The target is an ACT domain-containing protein from Treponema.

Target sequence: MTIKQISIFIENRKNALSELTNVLAEHKINIRTLSIADTSDFGIARIIVDNPEQVQAALERSAYIVKVTPVIAVEIPDEAGSLNRILKILADNNRNVEYMYGFTGHKSGTAYMIIRCTDVAETERILDANGIRMASQDELLKC

Starting nanobody, numbered sequentially along the chain: QVQLQESGGGLVQAGGSLRLSCAASGNLSSIFSVGWYRQAPGKEREFVAAINTGRITSYADSVKGRFTISRDNAKNTVYLQMNSLKPEDTAVYYCASTLKGYWGQGTQVTVSS

Folding the sequences together gives this model.
């Protein structure tokens, strides 16, 4: 139903991200996209991966704190105003968007927006009713 | 390099409580994340709970609502409060940091029915 994002809490320190990516590389984990949020106390690495449960288990064995977060992946049509239209639909329906980030599929070249909100199921229904195409986990893994 | 040592295990009846301690040999505040893990005989070691310097926590589904991890930098100790214990919680419990994957001898927790 929803996309499973892995959120990883990392130290706000010079090499923390490279240490994380080394662990991911050691487990041969393919990262589809990565976003970093930073606070004064720590960072949050947000990733989309092929096998989120296996990735969570591997990271927890290395004492990383990991959350699996439901998110929505929307396709951004290659037309002027496509992102604005999506954001207006969300605003008009009082959807609280906590954060978003984009990426482009390597093979397809298709642009996607990952969206985090508090009521994912209702937000999906609203987007679908407005003709917005949403990607499944499997589709993101193939792009 | 900071070392972590487990203590506080023992024998307890089902429904009882124990508090485990993970004592740091140096300054605990220099260790970003500490996790608790457990291993029952014949089983793989499994994640139990973790806490970081920002006090963000994570719990395995099997212990959510019963176990509480906490961190006291003044005492250089991470605690695991285990309530409503079940025989399935019987295991050797280990603590470890994010960047060091060593496993000490652990502390035995035995929950009798």
């Amino acid at each position: 139903m929803t996309i499973k994002q892995i959120s990883i809490f990392i130290e706000n320190r010079k090499n923390a991200l490279s240490e994380l990516t080394n662990v991911l590389a050691e487990h041969k984990i393919n990262i589809r996209t990565l976003s970093i949020a930073d606070t004064s106390d720590f960072g949050i690495a947000r990733i989309i991966v092929d096998n989120p449960e296996q990735v969570q288990a591997a990271l927890e064995r290395s004492a990383y704190i990991v959350k699996v977060t439901p998110v929505i992946a929307v396709e951004i049509p290659d037309e002027a105003g496509s992102l604005n239209r999506i954001l207006k639909i969300l605003a008009d329906n009082n959807r609280n968007v906590e954060y978003m980030y984009g990426f482009t599929g390597h093979k397809s070249g298709t642009a996607y927006m990952i969206i985090r909100c508090t009521d994912v199921a209702e937000t999906e229904r609203i987007l679908d009713a407005n003709g917005i195409r949403m990607a499944s986990q499997d589709e993101l893994l193939k792009c | 390099q900071v070392q972590l040592q487990e203590s506080g295990g023992g024998l307890v009846q089902a429904g009882g409580s124990l508090r485990l301690s993970c004592a740091a040999s140096g300054n605990l505040s220099s260790i970003f994340s500490v996790g608790w893990y457990r291993q029952a005989p014949g089983k793989e070691r499994e994640f139990v709970a973790a806490i970081n310097t920002g006090r963000i926590t994570s719990y395995a589904d099997s212990v959510k609502g019963r176990f509480t991890i906490s961190r006291d930098n003044a005492k250089n100790t991470v605690y695991l409060q285990m309530n409503s214990l079940k025989p399935e919680d019987t295991a050797v419990y280990y603590c470890a940091s994010t960047l060091k994957g060593y496993w000490g001898q652990g502390t035995q927790v035995t929950v009798s029915s």

The structures and outcomes described here come from computation rather than measurement, so they remain unverified predictions.

## Mutant 1

G54A increased predicted affinity. Gly54 in the binder's CDR2 had only grazed the target's Phe42, whereas alanine packed against it, plausibly because a methyl group offers the ring some nonpolar surface. The binder's framework Tyr37 also gained packing on target Arg61. This mutant became the running best.

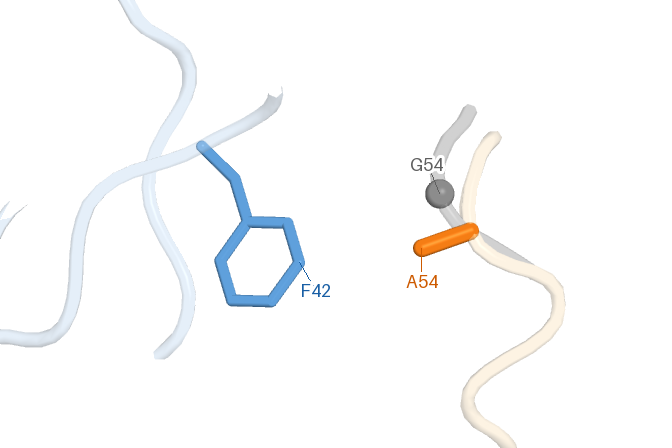
G54A beside target Phe42, with the old side chain in gray, the new one in orange and target residues in blue. The close-ups each come from a single predicted structure, whose polar contacts are dashed; the text follows the consensus of the predictions, so the two can differ.

## Mutant 2

A50H, T57G and S58K together decreased predicted affinity sharply. In CDR2, Ala50 had packed on target Ile65, Thr57 had made a backbone hydrogen bond to target Lys67, and Ser58 had lain at the interface's edge. No reliable pose emerged. Histidine may have suited Ile65 poorly, or glycine loosened the backbone, but these effects could not be separated.

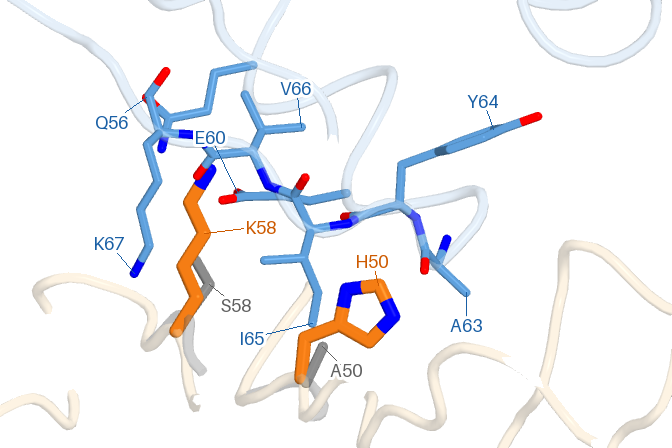
S58K and A50H laid onto the earlier pose, near target Glu60, Ile65 and Lys67.

## Mutant 3

With I56V, S58M and T98L, the mutant was far inferior by the score. The binder's Ile56 (CDR2) had rested on target Phe9 and Phe42, and its Thr98 (CDR3) on target Tyr64. The shorter valine may have covered the two rings less well, although without a dependable pose no single mutation could be blamed.

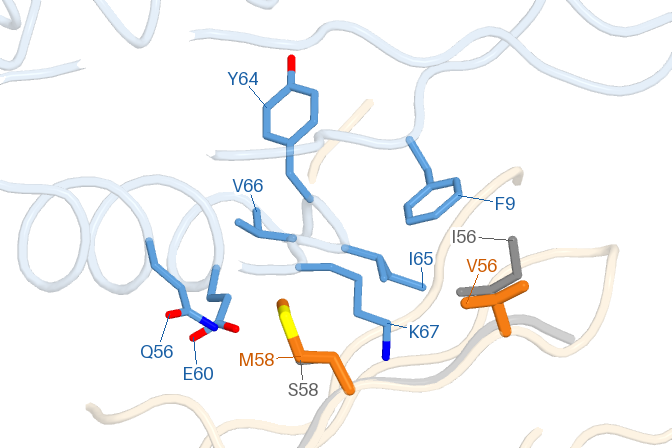
I56V and S58M laid onto the earlier pose, near target Phe9, Ile65 and Lys67.

## Mutant 4

Predicted affinity decreased steeply with F32K, I51F and S58K. Phe32 in CDR1 had packed against target Phe9, Ile10, Glu11 and Phe42, while the binder's Ile51 and Ser58 made only glancing contact. The pose became uncertain. Exchanging a broadly packed ring for a flexible, charged chain was a plausible cause.

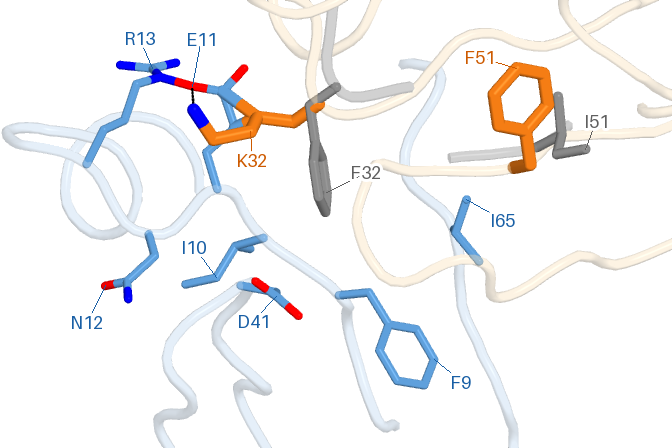
F32K and I51F with target Phe9, Ile10, Glu11 and Ile65.

## Mutant 5

S30L, F32L and T98D gave a large decrease in predicted affinity. The binder's Ser30 had only brushed target Glu11. Leucine at 32 kept a nonpolar side chain but gave up the flat ring, and aspartate put a charge where Thr98 had met target Tyr64. Either could have mattered, and the complex was not reliably modelled.

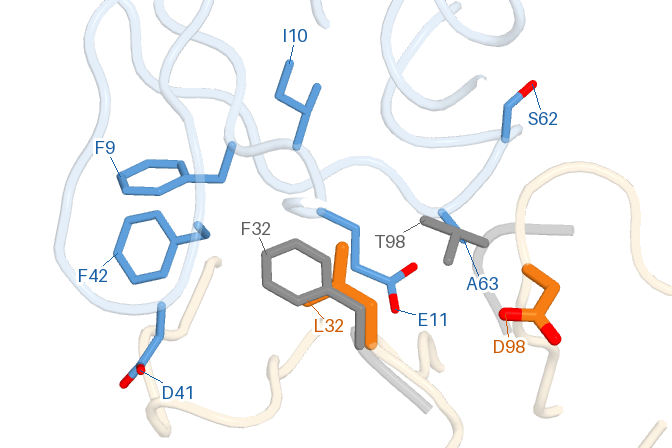
F32L and T98D with target Phe9, Glu11, Phe42 and Ala63.

## Mutant 6

The combination of F32T, S58L and T98I was much inferior by the score. No trustworthy pose showed what the nonpolar residues at binder positions 58 and 98 did. Threonine was probably too small to replace Phe32 against the target's Phe9–Ile10 strand, though that mutation was not tested alone.

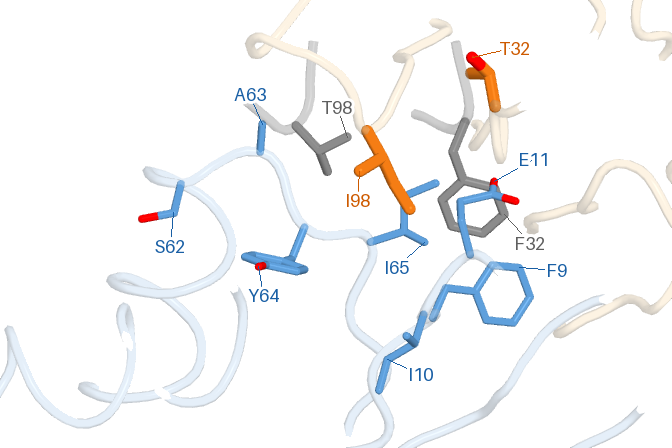
T98I and F32T with target Phe9, Ile10, Ala63 and Tyr64.

## Mutant 7

A50L, T57F and S97G were together superior by the score. Where the binder's Ala50 had reached only target Ile65, leucine packed on both Ala63 and Ile65. Phe57 kept the hydrogen bond to target Lys67, which used the backbone, and Gly97 in CDR3 skimmed target Ala63 as serine had. Wider nonpolar coverage at 50 was the likeliest explanation, but was not isolated. All three mutations joined G54A in the running best.

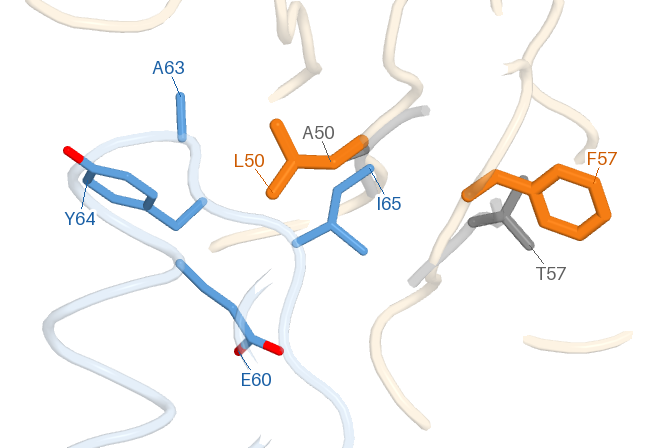
A50L and T57F with target Glu60, Ala63, Tyr64 and Ile65.

## Mutant 8

F32A alone decreased predicted affinity greatly. In the running best, the binder's Phe32 lay against target Ile10, Glu11 and Phe42. Trimming it to a methyl group left no credible pose, suggesting that the ring anchored CDR1.

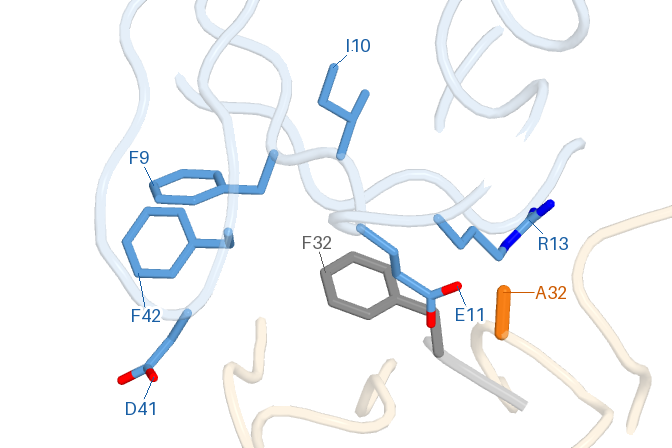
F32A with target Ile10, Glu11 and Phe42.

## Mutant 9

F32H, S33D and F57Y made the mutant far inferior by the score. Histidine offered a smaller, more polar ring than the binder's Phe32. Ser33 in CDR1 had hydrogen-bonded to the backbone of target Ala63, and aspartate normally cannot donate such a bond. Tyrosine added a hydroxyl at binder position 57. The pose was unresolved, as was each mutation's share of the loss.

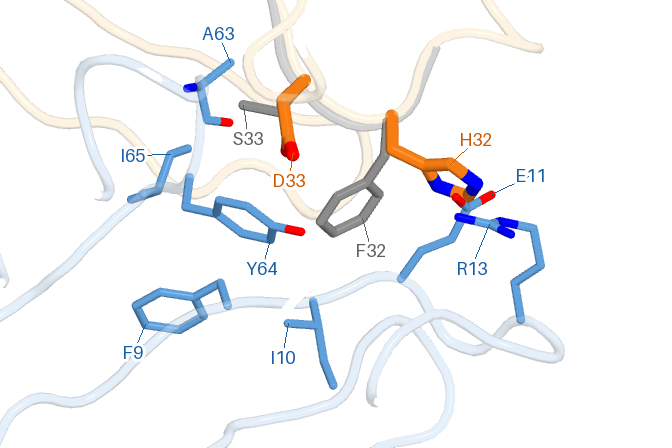
F32H and S33D laid onto the earlier pose, near target Ile10, Glu11 and Ala63.

## Mutant 10

A large decrease in predicted affinity followed S33V, F57E and T98S. The binder adopted a different pose. Its Val33, lacking a hydroxyl, lost the hydrogen bond to target Ala63 and packed on target Ile65. Glu57 had no stable contact, so the backbone bond to target Lys67 was also gone, while Ser98 stayed marginal, like the threonine before it. Those two bonds may have helped to orient the binder.

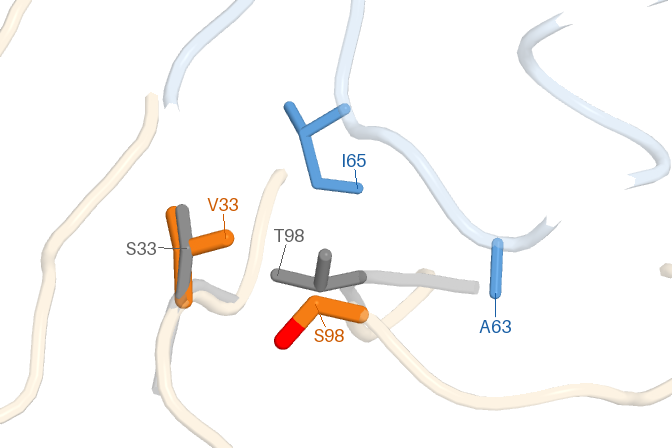
T98S and S33V near target Ala63 and Ile65, with the old binder laid onto the new pose.

## Mutant 11

F32Y, I56N and S58L decreased predicted affinity severely. Tyrosine retained the ring at binder position 32 but added a hydroxyl, and asparagine put a polar amide where Ile56 had packed on target Phe9, Phe42 and Ile65. Binder position 58 had been peripheral. With no reliable pose and several mutations, tyrosine's own effect remained open.

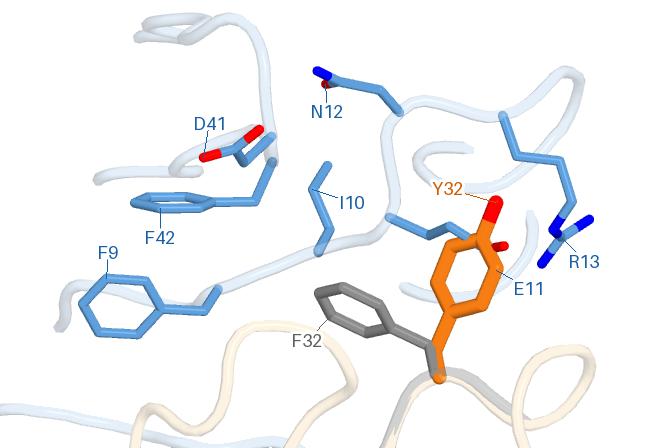
F32Y laid onto the earlier pose, near target Ile10, Glu11 and Phe42.

## Mutant 12

Predicted affinity increased with R55G, T98L and L99G. The binder's Thr98 had by now been only skimming target Ser62, Ala63 and Tyr64, whereas leucine packed on the latter two. Gly99 gave up leucine's contact with target Glu19, and binder position 55 had no lasting contact before or after.

Leucine's longer nonpolar reach may have driven the gain, although the glycines could have contributed. T98L had also appeared in mutant 3, so that loss probably arose from its companions or the different background. All three mutations entered the running best.

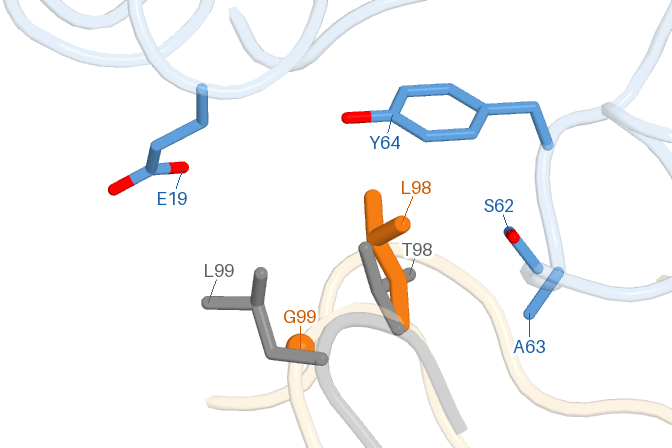
T98L and L99G with target Glu19, Ser62, Ala63 and Tyr64.

## Mutant 13

The single mutation I56T was far inferior by the score. Threonine is branched like isoleucine, but shorter and polar, and probably could not maintain the packing on target Phe9 and Phe42. The binder could no longer be placed with confidence.

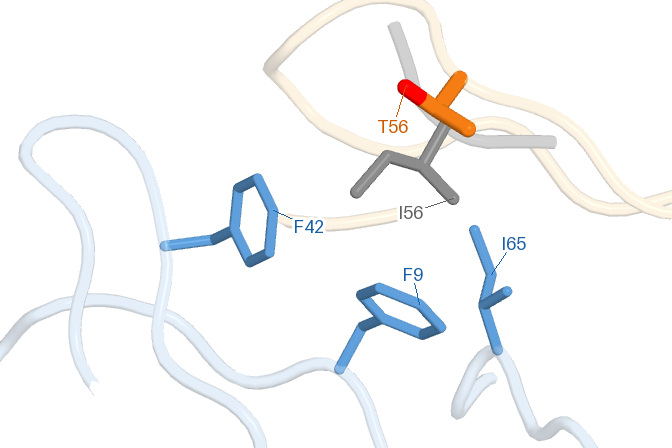
I56T laid onto the earlier pose, near target Phe9, Phe42 and Ile65.

## Mutant 14

F32I caused a steep decrease in predicted affinity. No dependable pose remained once the ring against target Ile10, Glu11 and Phe42 was replaced. Since isoleucine is also strongly nonpolar, the site appeared to need phenylalanine's size or flat shape as well.

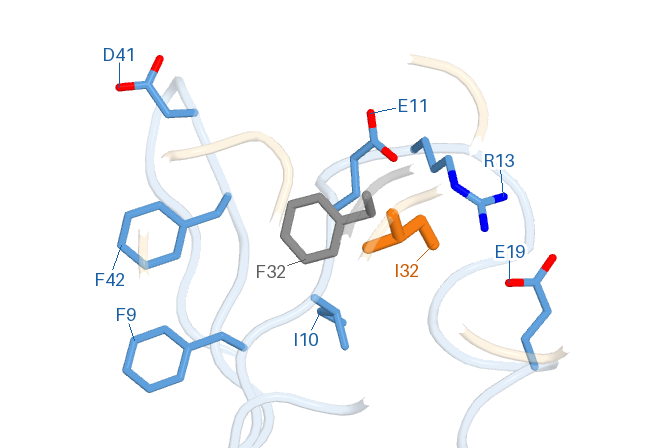
F32I with target Ile10, Glu11 and Phe42.

## Mutant 15

L50A, F57T and G97S, which reversed mutant 7, were inferior by the score. The binder's Ala50 kept target Ile65 but lost Ala63. Thr57 restored the backbone hydrogen bond to target Lys67, which Phe57 no longer made in the running best, and position 97 stayed marginal. Regaining that bond was not enough, consistent with the packing at 50 mattering more.

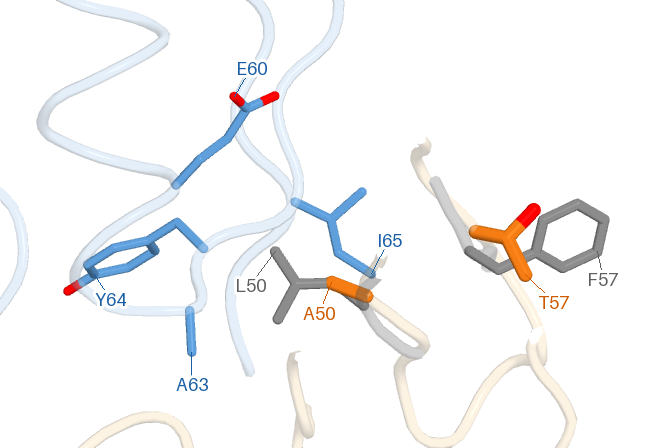
L50A and F57T with target Glu60, Ala63, Tyr64 and Ile65.

## Mutant 16

With S33T, L50A and A54G, predicted affinity decreased. The pose changed, and the binder's Thr33 and Ala50 both packed on target Phe9, abandoning the hydrogen bond to target Ala63 and the packing on Ala63 and Ile65. Gly54 lost target Phe42 and only brushed Asp41. Shrinking two packing side chains may have let the binder slip, though threonine's extra methyl could also have played a part.

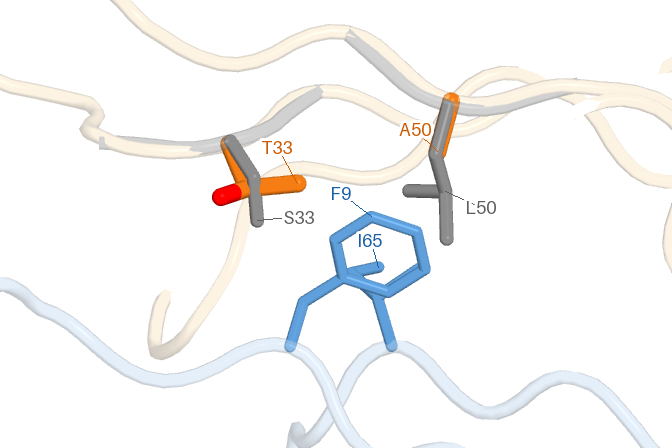
L50A and S33T near target Phe9 and Ile65, with the old binder laid onto the new pose.

## Mutant 17

I56S was inferior by the score. In an altered pose, the binder's Ser56 hydrogen-bonded to target Asp41 and still packed on Phe42, but lost Phe9. The polar bond apparently did not make up for isoleucine's coverage of both rings. The contacts did not establish why serine cost less than threonine.

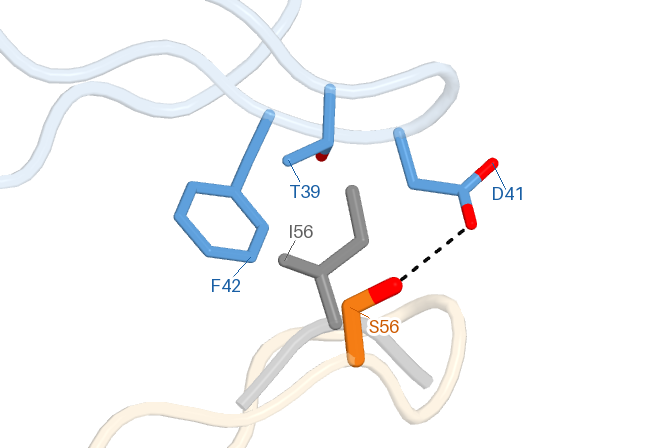
I56S near target Thr39, Asp41 and Phe42, with the old binder laid onto the new pose.

## Mutant 18

L50I, I51T and N52Y decreased predicted affinity by a wide margin. In CDR2, Leu50 and Asn52 had both packed on target Ile65, which Ile51 only grazed. Branching nearer the backbone at 50 or a bulky ring at 52 may have spoiled that fit, but no reliable pose was available to tell.

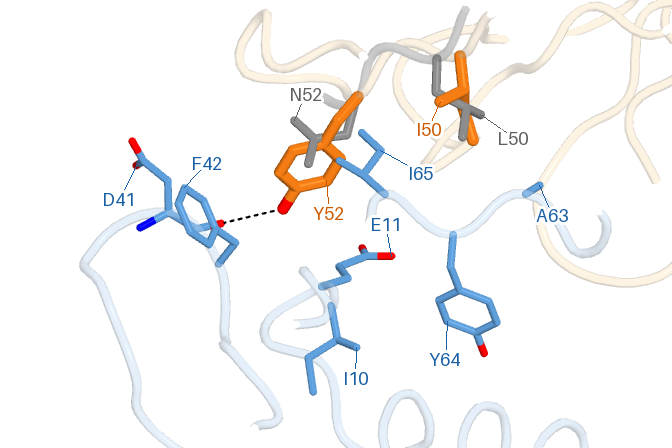
N52Y and L50I with target Phe42, Ala63, Tyr64 and Ile65.

## What the predictions favor

Mutant 12 was the best overall, carrying A50L, G54A, R55G, T57F, S97G, T98L and L99G. It was far superior to the starting nanobody by the score, and its interface was modelled with confidence.

Final sequence: QVQLQESGGGLVQAGGSLRLSCAASGNLSSIFSVGWYRQAPGKEREFVALINTAGIFSYADSVKGRFTISRDNAKNTVYLQMNSLKPEDTAVYYCAGLGKGYWGQGTQVTVSS

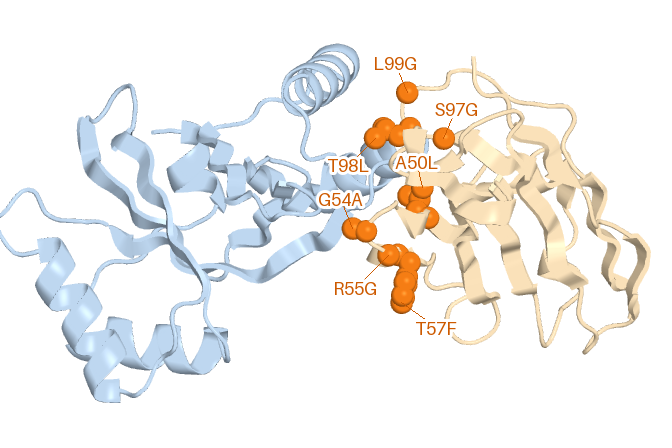
The final complex, with the target in pale blue, the binder in pale orange and side chains that differ from the start as orange spheres.

The predictions favor nonpolar cover over two target patches. Around the target's Phe9, Ile10, Glu11 and Phe42, they favor phenylalanine at binder position 32, isoleucine at 56 and alanine rather than glycine at 54. Single mutations supported all three choices. Over the target's Ala63–Ile65 loop, they favor leucine at binder positions 50 and 98, although each arrived with other mutations.

The modelled interface also relied on the binder's Ser33 hydrogen-bonding to the backbone of target Ala63, and on its Asn52 packing on target Ile65. In the framework, Tyr37 bonded to the backbone of target Glu60 and Ala63 and packed on Arg61, while Phe47 packed on Glu60. Neither framework residue was varied.

The predictions argue most clearly against small or aliphatic replacements at binder position 32 and small polar ones at 56. Every mutant altering Ser33 or Ser58 was also inferior, but always with other mutations present, so those cautions are weaker.